The target is a RelE/ParE family toxin from a type II toxin-antitoxin system of Pantoea. The site lies mainly on a helical stretch near the C-terminus, with the following loop and neighbouring strands.

Target sequence: MAVRVFIEKGYNKDRKKSQITDTQLYLLAEDVIANPHRGALGGGVYKRRIELSSGTSGGARTVIFYHHDDNVFYYDGWEKNQVGQSGQEIPPDLLSAYKIQSKVYKNQTVKQRTIDIKSKDLVEIILTKPENTDG

The binder is a nanobody, starting from: QVQLVESGGGLVQSGDSLRLSCTASGRNLTFNLMGWYRQAPGKRRELVADITYVGEETYADSVKGRFTISRDNTKDTVYLQMNSLKPEDTAVYYCNALASSDDDDYWGKGTQVTVSS

Predicted complex (target, then binder):
Amino acid sequence: MAVRVFIEKGYNKDRKKSQITDTQLYLLAEDVIANPHRGALGGGVYKRRIELSSGTSGGARTVIFYHHDDNVFYYDGWEKNQVGQSGQEIPPDLLSAYKIQSKVYKNQTVKQRTIDIKSKDLVEIILTKPENTDG
Amino acid sequence: QVQLVESGGGLVQSGDSLRLSCTASGRNLTFNLMGWYRQAPGKRRELVADITYVGEETYADSVKGRFTISRDNTKDTVYLQMNSLKPEDTAVYYCNALASSDDDDYWGKGTQVTVSS
């Protein structure tokens, strides 16, 4: 059955600047579901790697929320070359904030999520329209 | 480019039913949210019901239990079954659709529903 994939609006802007496609995000979401130990940071928070079409060294990283249901949320990300010297990519305070937000999304009602979709605070990726894939 | 076309409005009596439909045409887009709004004379446009691509429904309190939203993703069509109509339901009903690929919402031109007492 199809996974549901959501992107927080701030990351949606960032990933578009990095030319990360809907297809890449959808496929990675399926991989998170299939391999839920890879990149796990606890609290339903995951750090995963995305290859960039530009060939940028080290690719990009993204922060994903997943709680073993059908919903995958992309919340944050950065290109590897944008991280300062030796600094921790996800400091403890930031990880704590991610875990709080991960729980907020997990606990959303249908109405609350539909409000976020309407306001475009969350954007849902849908790739399952066959007549568009073949032309 | 994208056009939303409503149908099914009309004049009915209190207690009657109507079924509205709205079909998107033009570009072959995927709509993650489709819905119905209404506007009575002298009032603000208000949400009636929304439905997500996977079928999750949301209703205004004033229509819960009387109206049912549904959609057919193969036809890019959203429906509103309106039962037990009241004079307070009199309004122009507008179709609305949101595509994840576009920043802007799409709106229909509206269909008049008039419920006489």

Both chains are numbered sequentially, without an antibody numbering scheme. All structures and binding effects here are computed; none is measured. Each round mutates the running best, initially the starting design.

## Round 1

The binder's CDR2 changes Y to T at position 53, E to D at position 56 and T to D at position 58. This variant is predicted to bind far less strongly. Beforehand, Y53 rests on target I126, E56 forms salt bridges with target R4 and R113, and T58 leans on target K111. The variant has no reliable placement, but the shorter D56 may fail to reach the arginines.

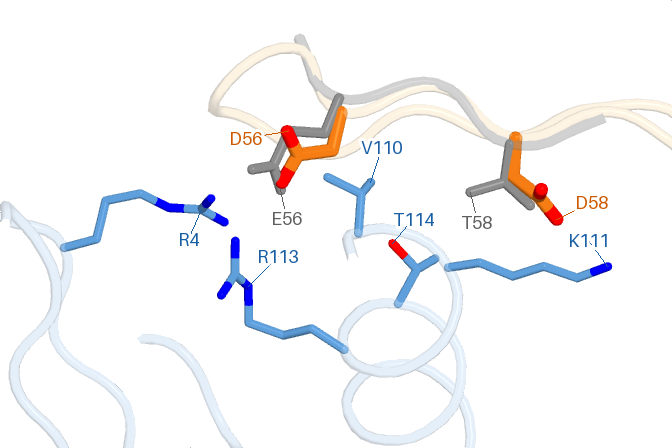
E to D at position 56 and T to D at position 58, overlaid on the earlier pose near target R4, K111 and R113, with old side chains gray, new ones orange and target residues blue. These views use one predicted model apiece and draw its polar contacts as dashes; some don't hold up in repeat predictions, and the text doesn't count them.

## Round 2

The mutations are L to I at position 33 (CDR1), Y to H at position 53 and S to T at position 101 (CDR3). My guess from the predictions is that they strengthen binding, and this becomes the running best.

H53 keeps the contact with target I126 and adds packing and a hydrogen bond to target E124. A compact ring with a hydrogen donor suits a carboxylate beside a hydrophobic residue, so it plausibly contributes. I33 retains target I117 and K118 but leaves T114, while position 101 makes no lasting contact either way. The backbone hydrogen bond to target K120 passes from binder D103 to D102.

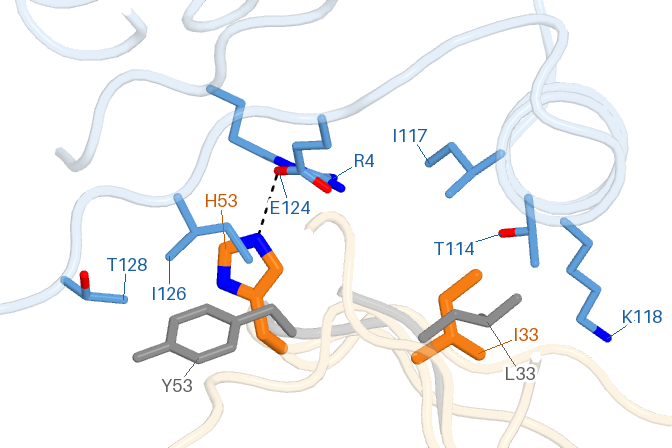
L to I at position 33 and Y to H at position 53, with target I117, K118, E124 and I126.

## Round 3

Next come I to T at position 33, T to P at position 58 and A to Y at position 99 (CDR3). Per the model, they probably impair recognition severely, and no dependable pose emerges. Threonine offers less hydrophobic surface to target I117 and K118, proline may distort the backbone beside K111, and tyrosine may crowd a spot where alanine only grazes K120.

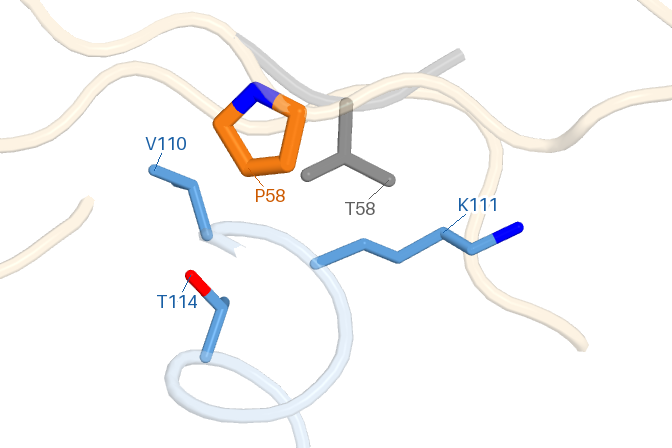
T to P at position 58, with target V110, K111 and T114.

## Round 4

This variant carries V to D at position 54 (CDR2), E to D at position 56 and D to L at position 103 (CDR3). It is expected to bind much less strongly. Its placement is uncertain, so only the old contacts guide us: V54 lies against target R4, E56 pairs with R4 and R113, and D103 just brushes K120. Extra negative charge near the arginines may not make up for lost reach and packing.

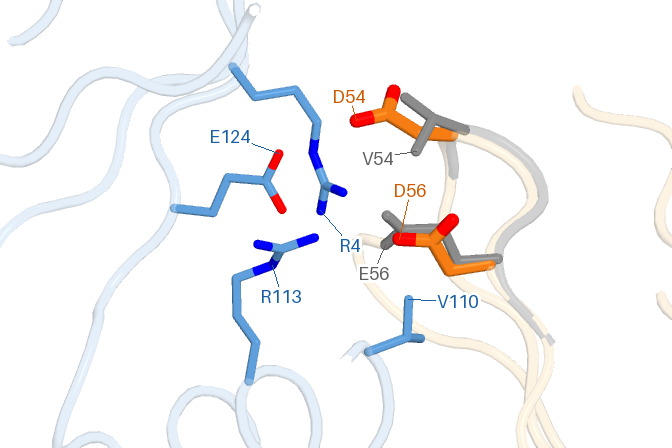
E to D at position 56 and V to D at position 54, overlaid on the earlier pose near target R4, V110 and R113.

## Round 5

The mutations are I to L at position 33, T to F at position 52 (CDR2) and S to G at position 100 (CDR3). My guess from the model is that they weaken binding.

F52 fills space against target R4, T114 and I117, where threonine made little contact. However, L33 lets go of target I117, and G100 lacks serine's hydrogen bond to the target E124 backbone. Binder H53 also loses target E124, and binder E56 loses R113. The large ring may gain its packing at its neighbours' expense.

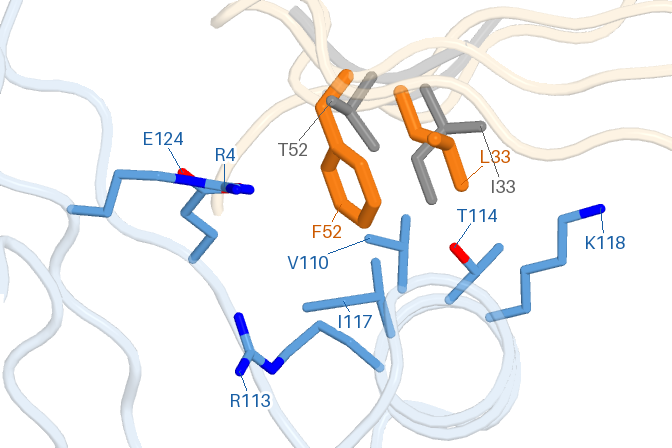
T to F at position 52 and I to L at position 33, with target R4, R113, T114, I117 and E124.

## Round 6

Here we have T to P at position 30 (CDR1), I to T at position 33 and L to Y at position 98 (CDR3). Per the model, recognition probably suffers badly, with no trustworthy pose. T30 previously touches target I126, while I33 and L98 both cover target I117. Adding hydroxyls around that hydrophobic side chain could be costly, as could stiffening CDR1 with proline.

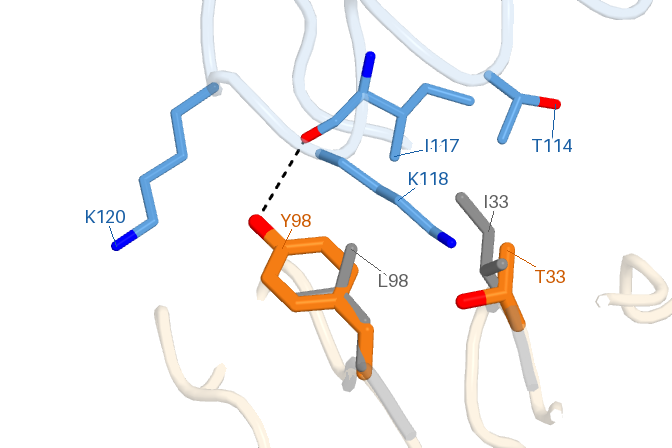
L to Y at position 98 and I to T at position 33, with target I117, K118 and K120.

## Round 7

CDR1 takes N to D at position 28 and N to F at position 32, alongside S to A at position 100. The variant is predicted to bind far less strongly and cannot be placed with confidence. In the running best, N32 and S100 hydrogen-bond to the target E124 backbone, which neither new side chain can do. N28 only skims target E131, though an acid there might be repelled.

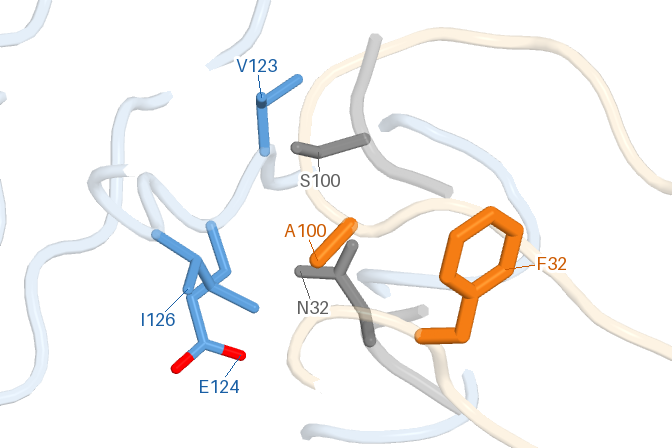
S to A at position 100 and N to F at position 32, overlaid on the earlier pose near target V123, E124 and I126.

## Round 8

This round combines V to D at position 54, E to D at position 56 and S to G at position 100. My guess, following the computation, is that binding weakens sharply. Again there is no settled pose. The glycine appeared in round 5 with a milder loss, so suspicion falls on the aspartates facing target R4 and R113.

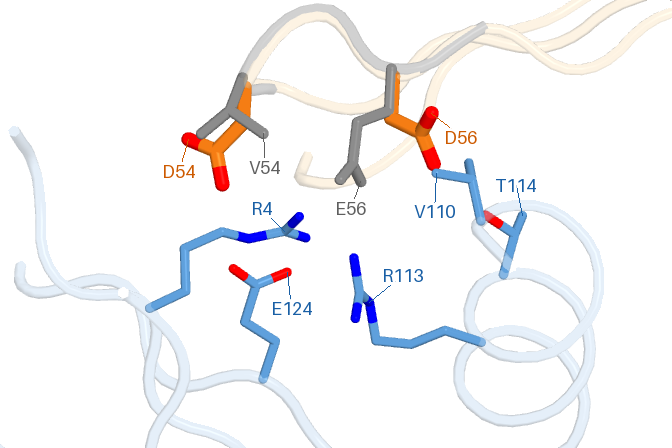
E to D at position 56 and V to D at position 54, overlaid on the earlier pose beside target R4 and R113.

## Round 9

The mutations are T to N at position 52, D to A at position 102 and D to F at position 103. Per the model, they probably impair recognition greatly, leaving the pose unresolved. The old contacts explain little: T52 and D103 hardly meet the target, and D102 bonds to target K120 through backbone. Removing negative charge near that lysine is one possible cause.

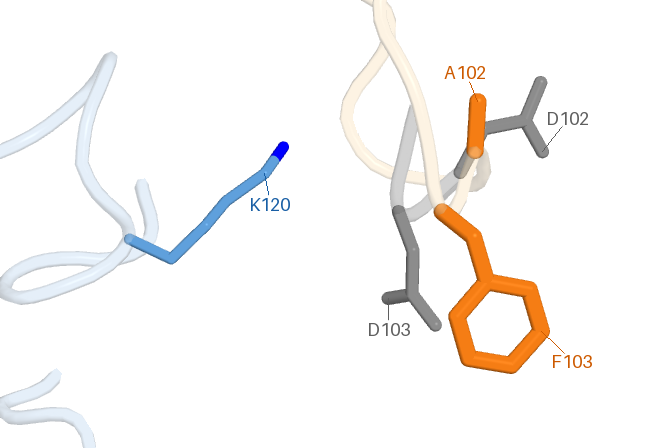
D to F at position 103 and D to A at position 102, overlaid on the earlier pose near target K120.

## Round 10

The binder receives T to V at position 58, L to F at position 98 and S to T at position 100. This variant is predicted to bind more strongly and becomes the running best.

Valine has threonine's shape without the hydroxyl, and V58 touches target V110 as well as K111. F98 lies against target K118, whose long hydrocarbon stem suits a ring. T100 covers target I117, previously touched by L98, and bonds backbone to backbone with E124. Binder F31 takes over target I126 from T30, binder I33 and D50 gain T114, and D102 loses its bond to K120. Better hydrophobic coverage may explain the gain, though no mutation is tested alone.

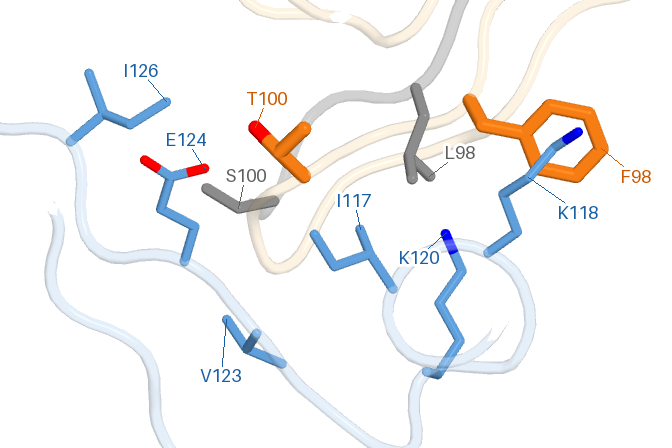
S to T at position 100 and L to F at position 98, with target I117, K118, K120 and E124.

## Round 11

Now come Y to R at position 59 (CDR2) and T to D at position 100. My guess from the prediction is that they weaken binding. Position 59 stays clear of the target. D100 trades threonine's contacts with target I117 and E124 for a salt bridge to K129, and the pose shifts. Binder F98 gains target I117 and K120, but hydrogen bonds from binder A99 to target K120 and binder D102 to target N12 disappear. The new salt bridge apparently does not repay the rearrangement.

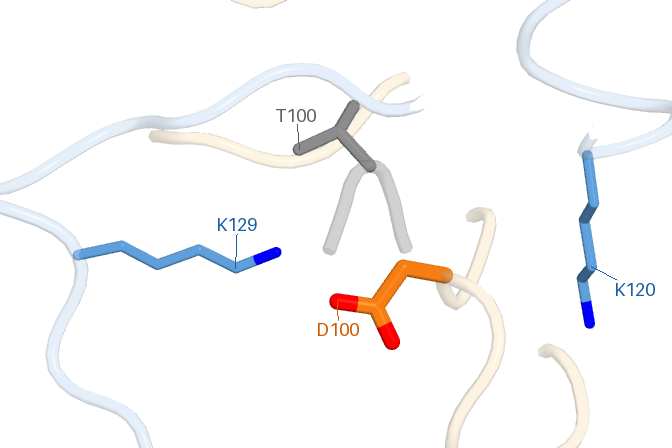
T to D at position 100, with the old binder overlaid on the new pose near target K120 and K129.

## Round 12

CDR2 changes D to G at position 50 and T to N at position 52. Per the model, recognition is probably much poorer, with no credible placement. D50 touches target T114 and forms a salt bridge with K118, and glycine can do neither. T52 only grazes T114, but N52 also appeared in round 9, so it may share responsibility.

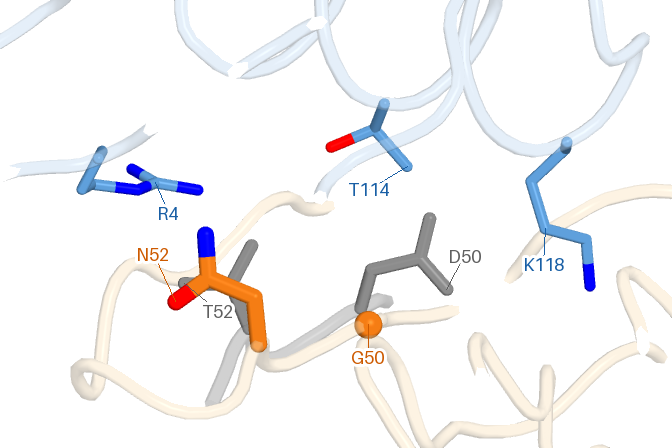
D to G at position 50 and T to N at position 52, with target R4, T114 and K118.

## Round 13

The mutations are E to V at position 56 and Y to H at position 59. The variant is expected to bind far less strongly, and its pose is undetermined. Since Y59 has no persistent target contact, the likelier cause is valine, which cannot pair with target R4 and R113.

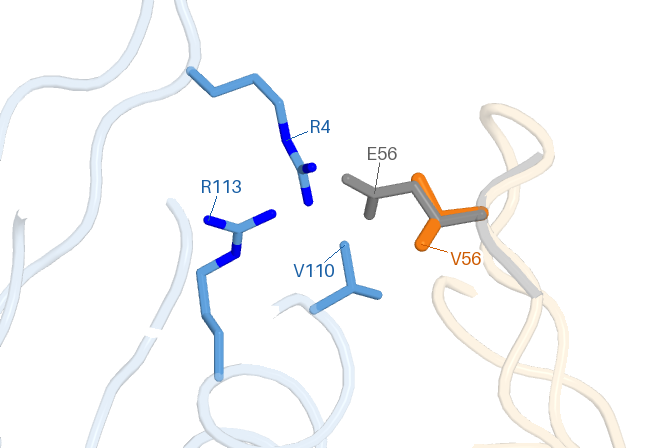
E to V at position 56, overlaid on the earlier pose near target R4, V110 and R113.

## Round 14

This variant has Y to P at position 59, T to N at position 100 and D to Y at position 102. My guess from the model is that binding is about unchanged, and the running best stays.

P59 remains off the interface. N100 gives up target I117 and E124, Y102 gives up N12 and K16, and both merely brush K120. Binder I33, V54 and V58 lose some packing too. A salt bridge from binder D61 to target K111, and F98 reaching target I117, may compensate.

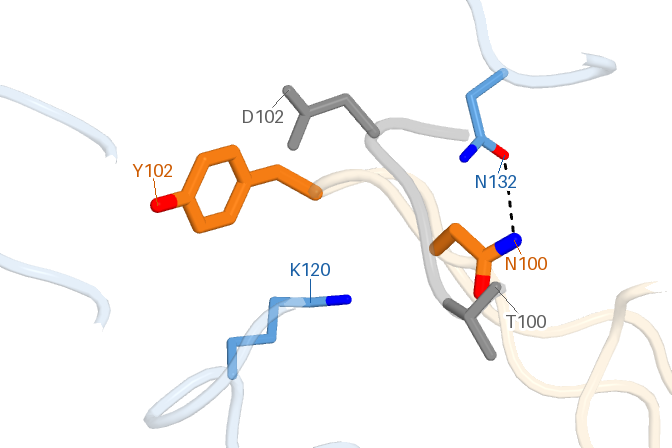
T to N at position 100 and D to Y at position 102, with the old binder overlaid on the new pose near target K120 and N132.

## Round 15

The mutations are E to P at position 56 and D to L at position 105 (CDR3). Per the model, they probably damage recognition heavily, and no convincing pose is found. Both remove salt bridges, E56's to target R4 and R113 and D105's to target K120, so either could be responsible.

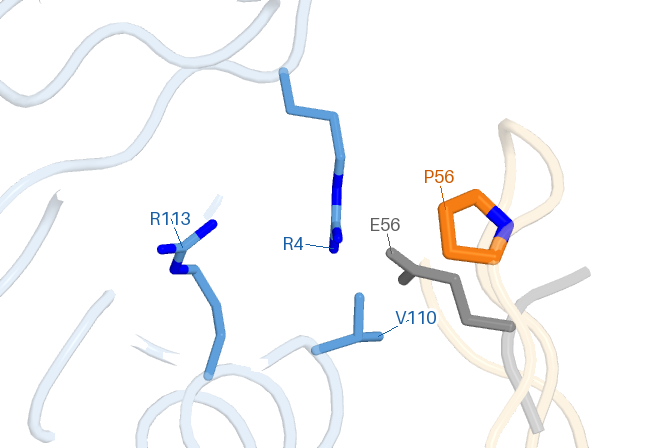
E to P at position 56, with target R4, V110 and R113.

## Round 16

The binder changes T to S at position 30 and T to S at position 100. This variant is predicted to bind more strongly and becomes the running best.

Position 30 has no stable contact before or after. S100 relinquishes target I117 and E124 and only skims K120. Binder F98 now reaches target I117 and K120, and the backbone bond to K120 moves from binder A99 to T101. Binder I33 loses target T114, and binder D102 loses N12. The smaller serine may let CDR3 settle differently, but the contacts do not clearly explain the gain.

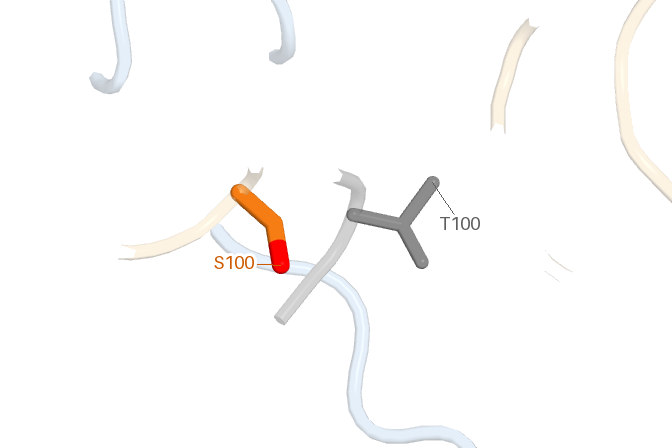
T to S at position 100, with the old binder overlaid on the new pose and no target residue close enough to draw.

## The resulting design

The best design overall comes from round 16: QVQLVESGGGLVQSGDSLRLSCTASGRNLSFNIMGWYRQAPGKRRELVADITHVGEEVYADSVKGRFTISRDNTKDTVYLQMNSLKPEDTAVYYCNAFASTDDDDYWGKGTQVTVSS

It keeps S30, I33, H53, V58, F98 and T101 as changes from the start, with position 100 back at serine. It is predicted to bind far better than the starting design, with moderate confidence in the interface.

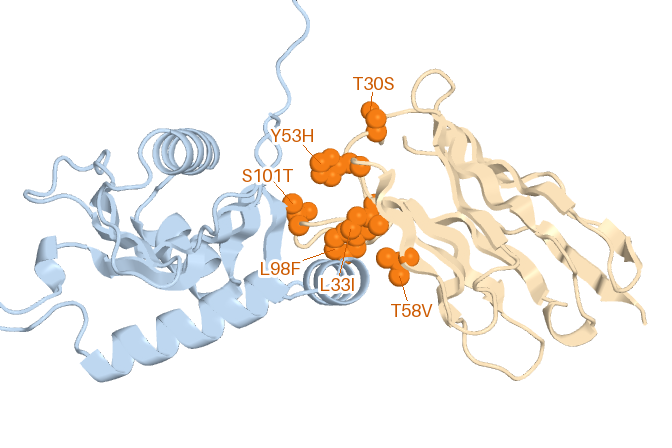
The final complex, with the target pale blue, the binder pale orange and side chains that differ from the start as orange spheres.

The predictions favor acids placed against this target's basic residues: binder E56 reaching target R4 and R113, and binder D50 meeting target K118, which also hydrogen-bonds to framework Y37. Around them, they favor hydrophobic side chains: binder I33 and F98 over target I117, V58 against V110 and K111, V54 against R4, and F31 on I126 and T128. Binder H53 supplies a ring and hydrogen bond for target E124, while CDR3 backbone meets target K120.

The predictions argue most consistently against shortening or neutralizing E56. They also disfavor removing D50, threonine at 33, asparagine or phenylalanine at 52, and aspartate at 54 or 100. Every round changes several residues together, so each preference remains an inference.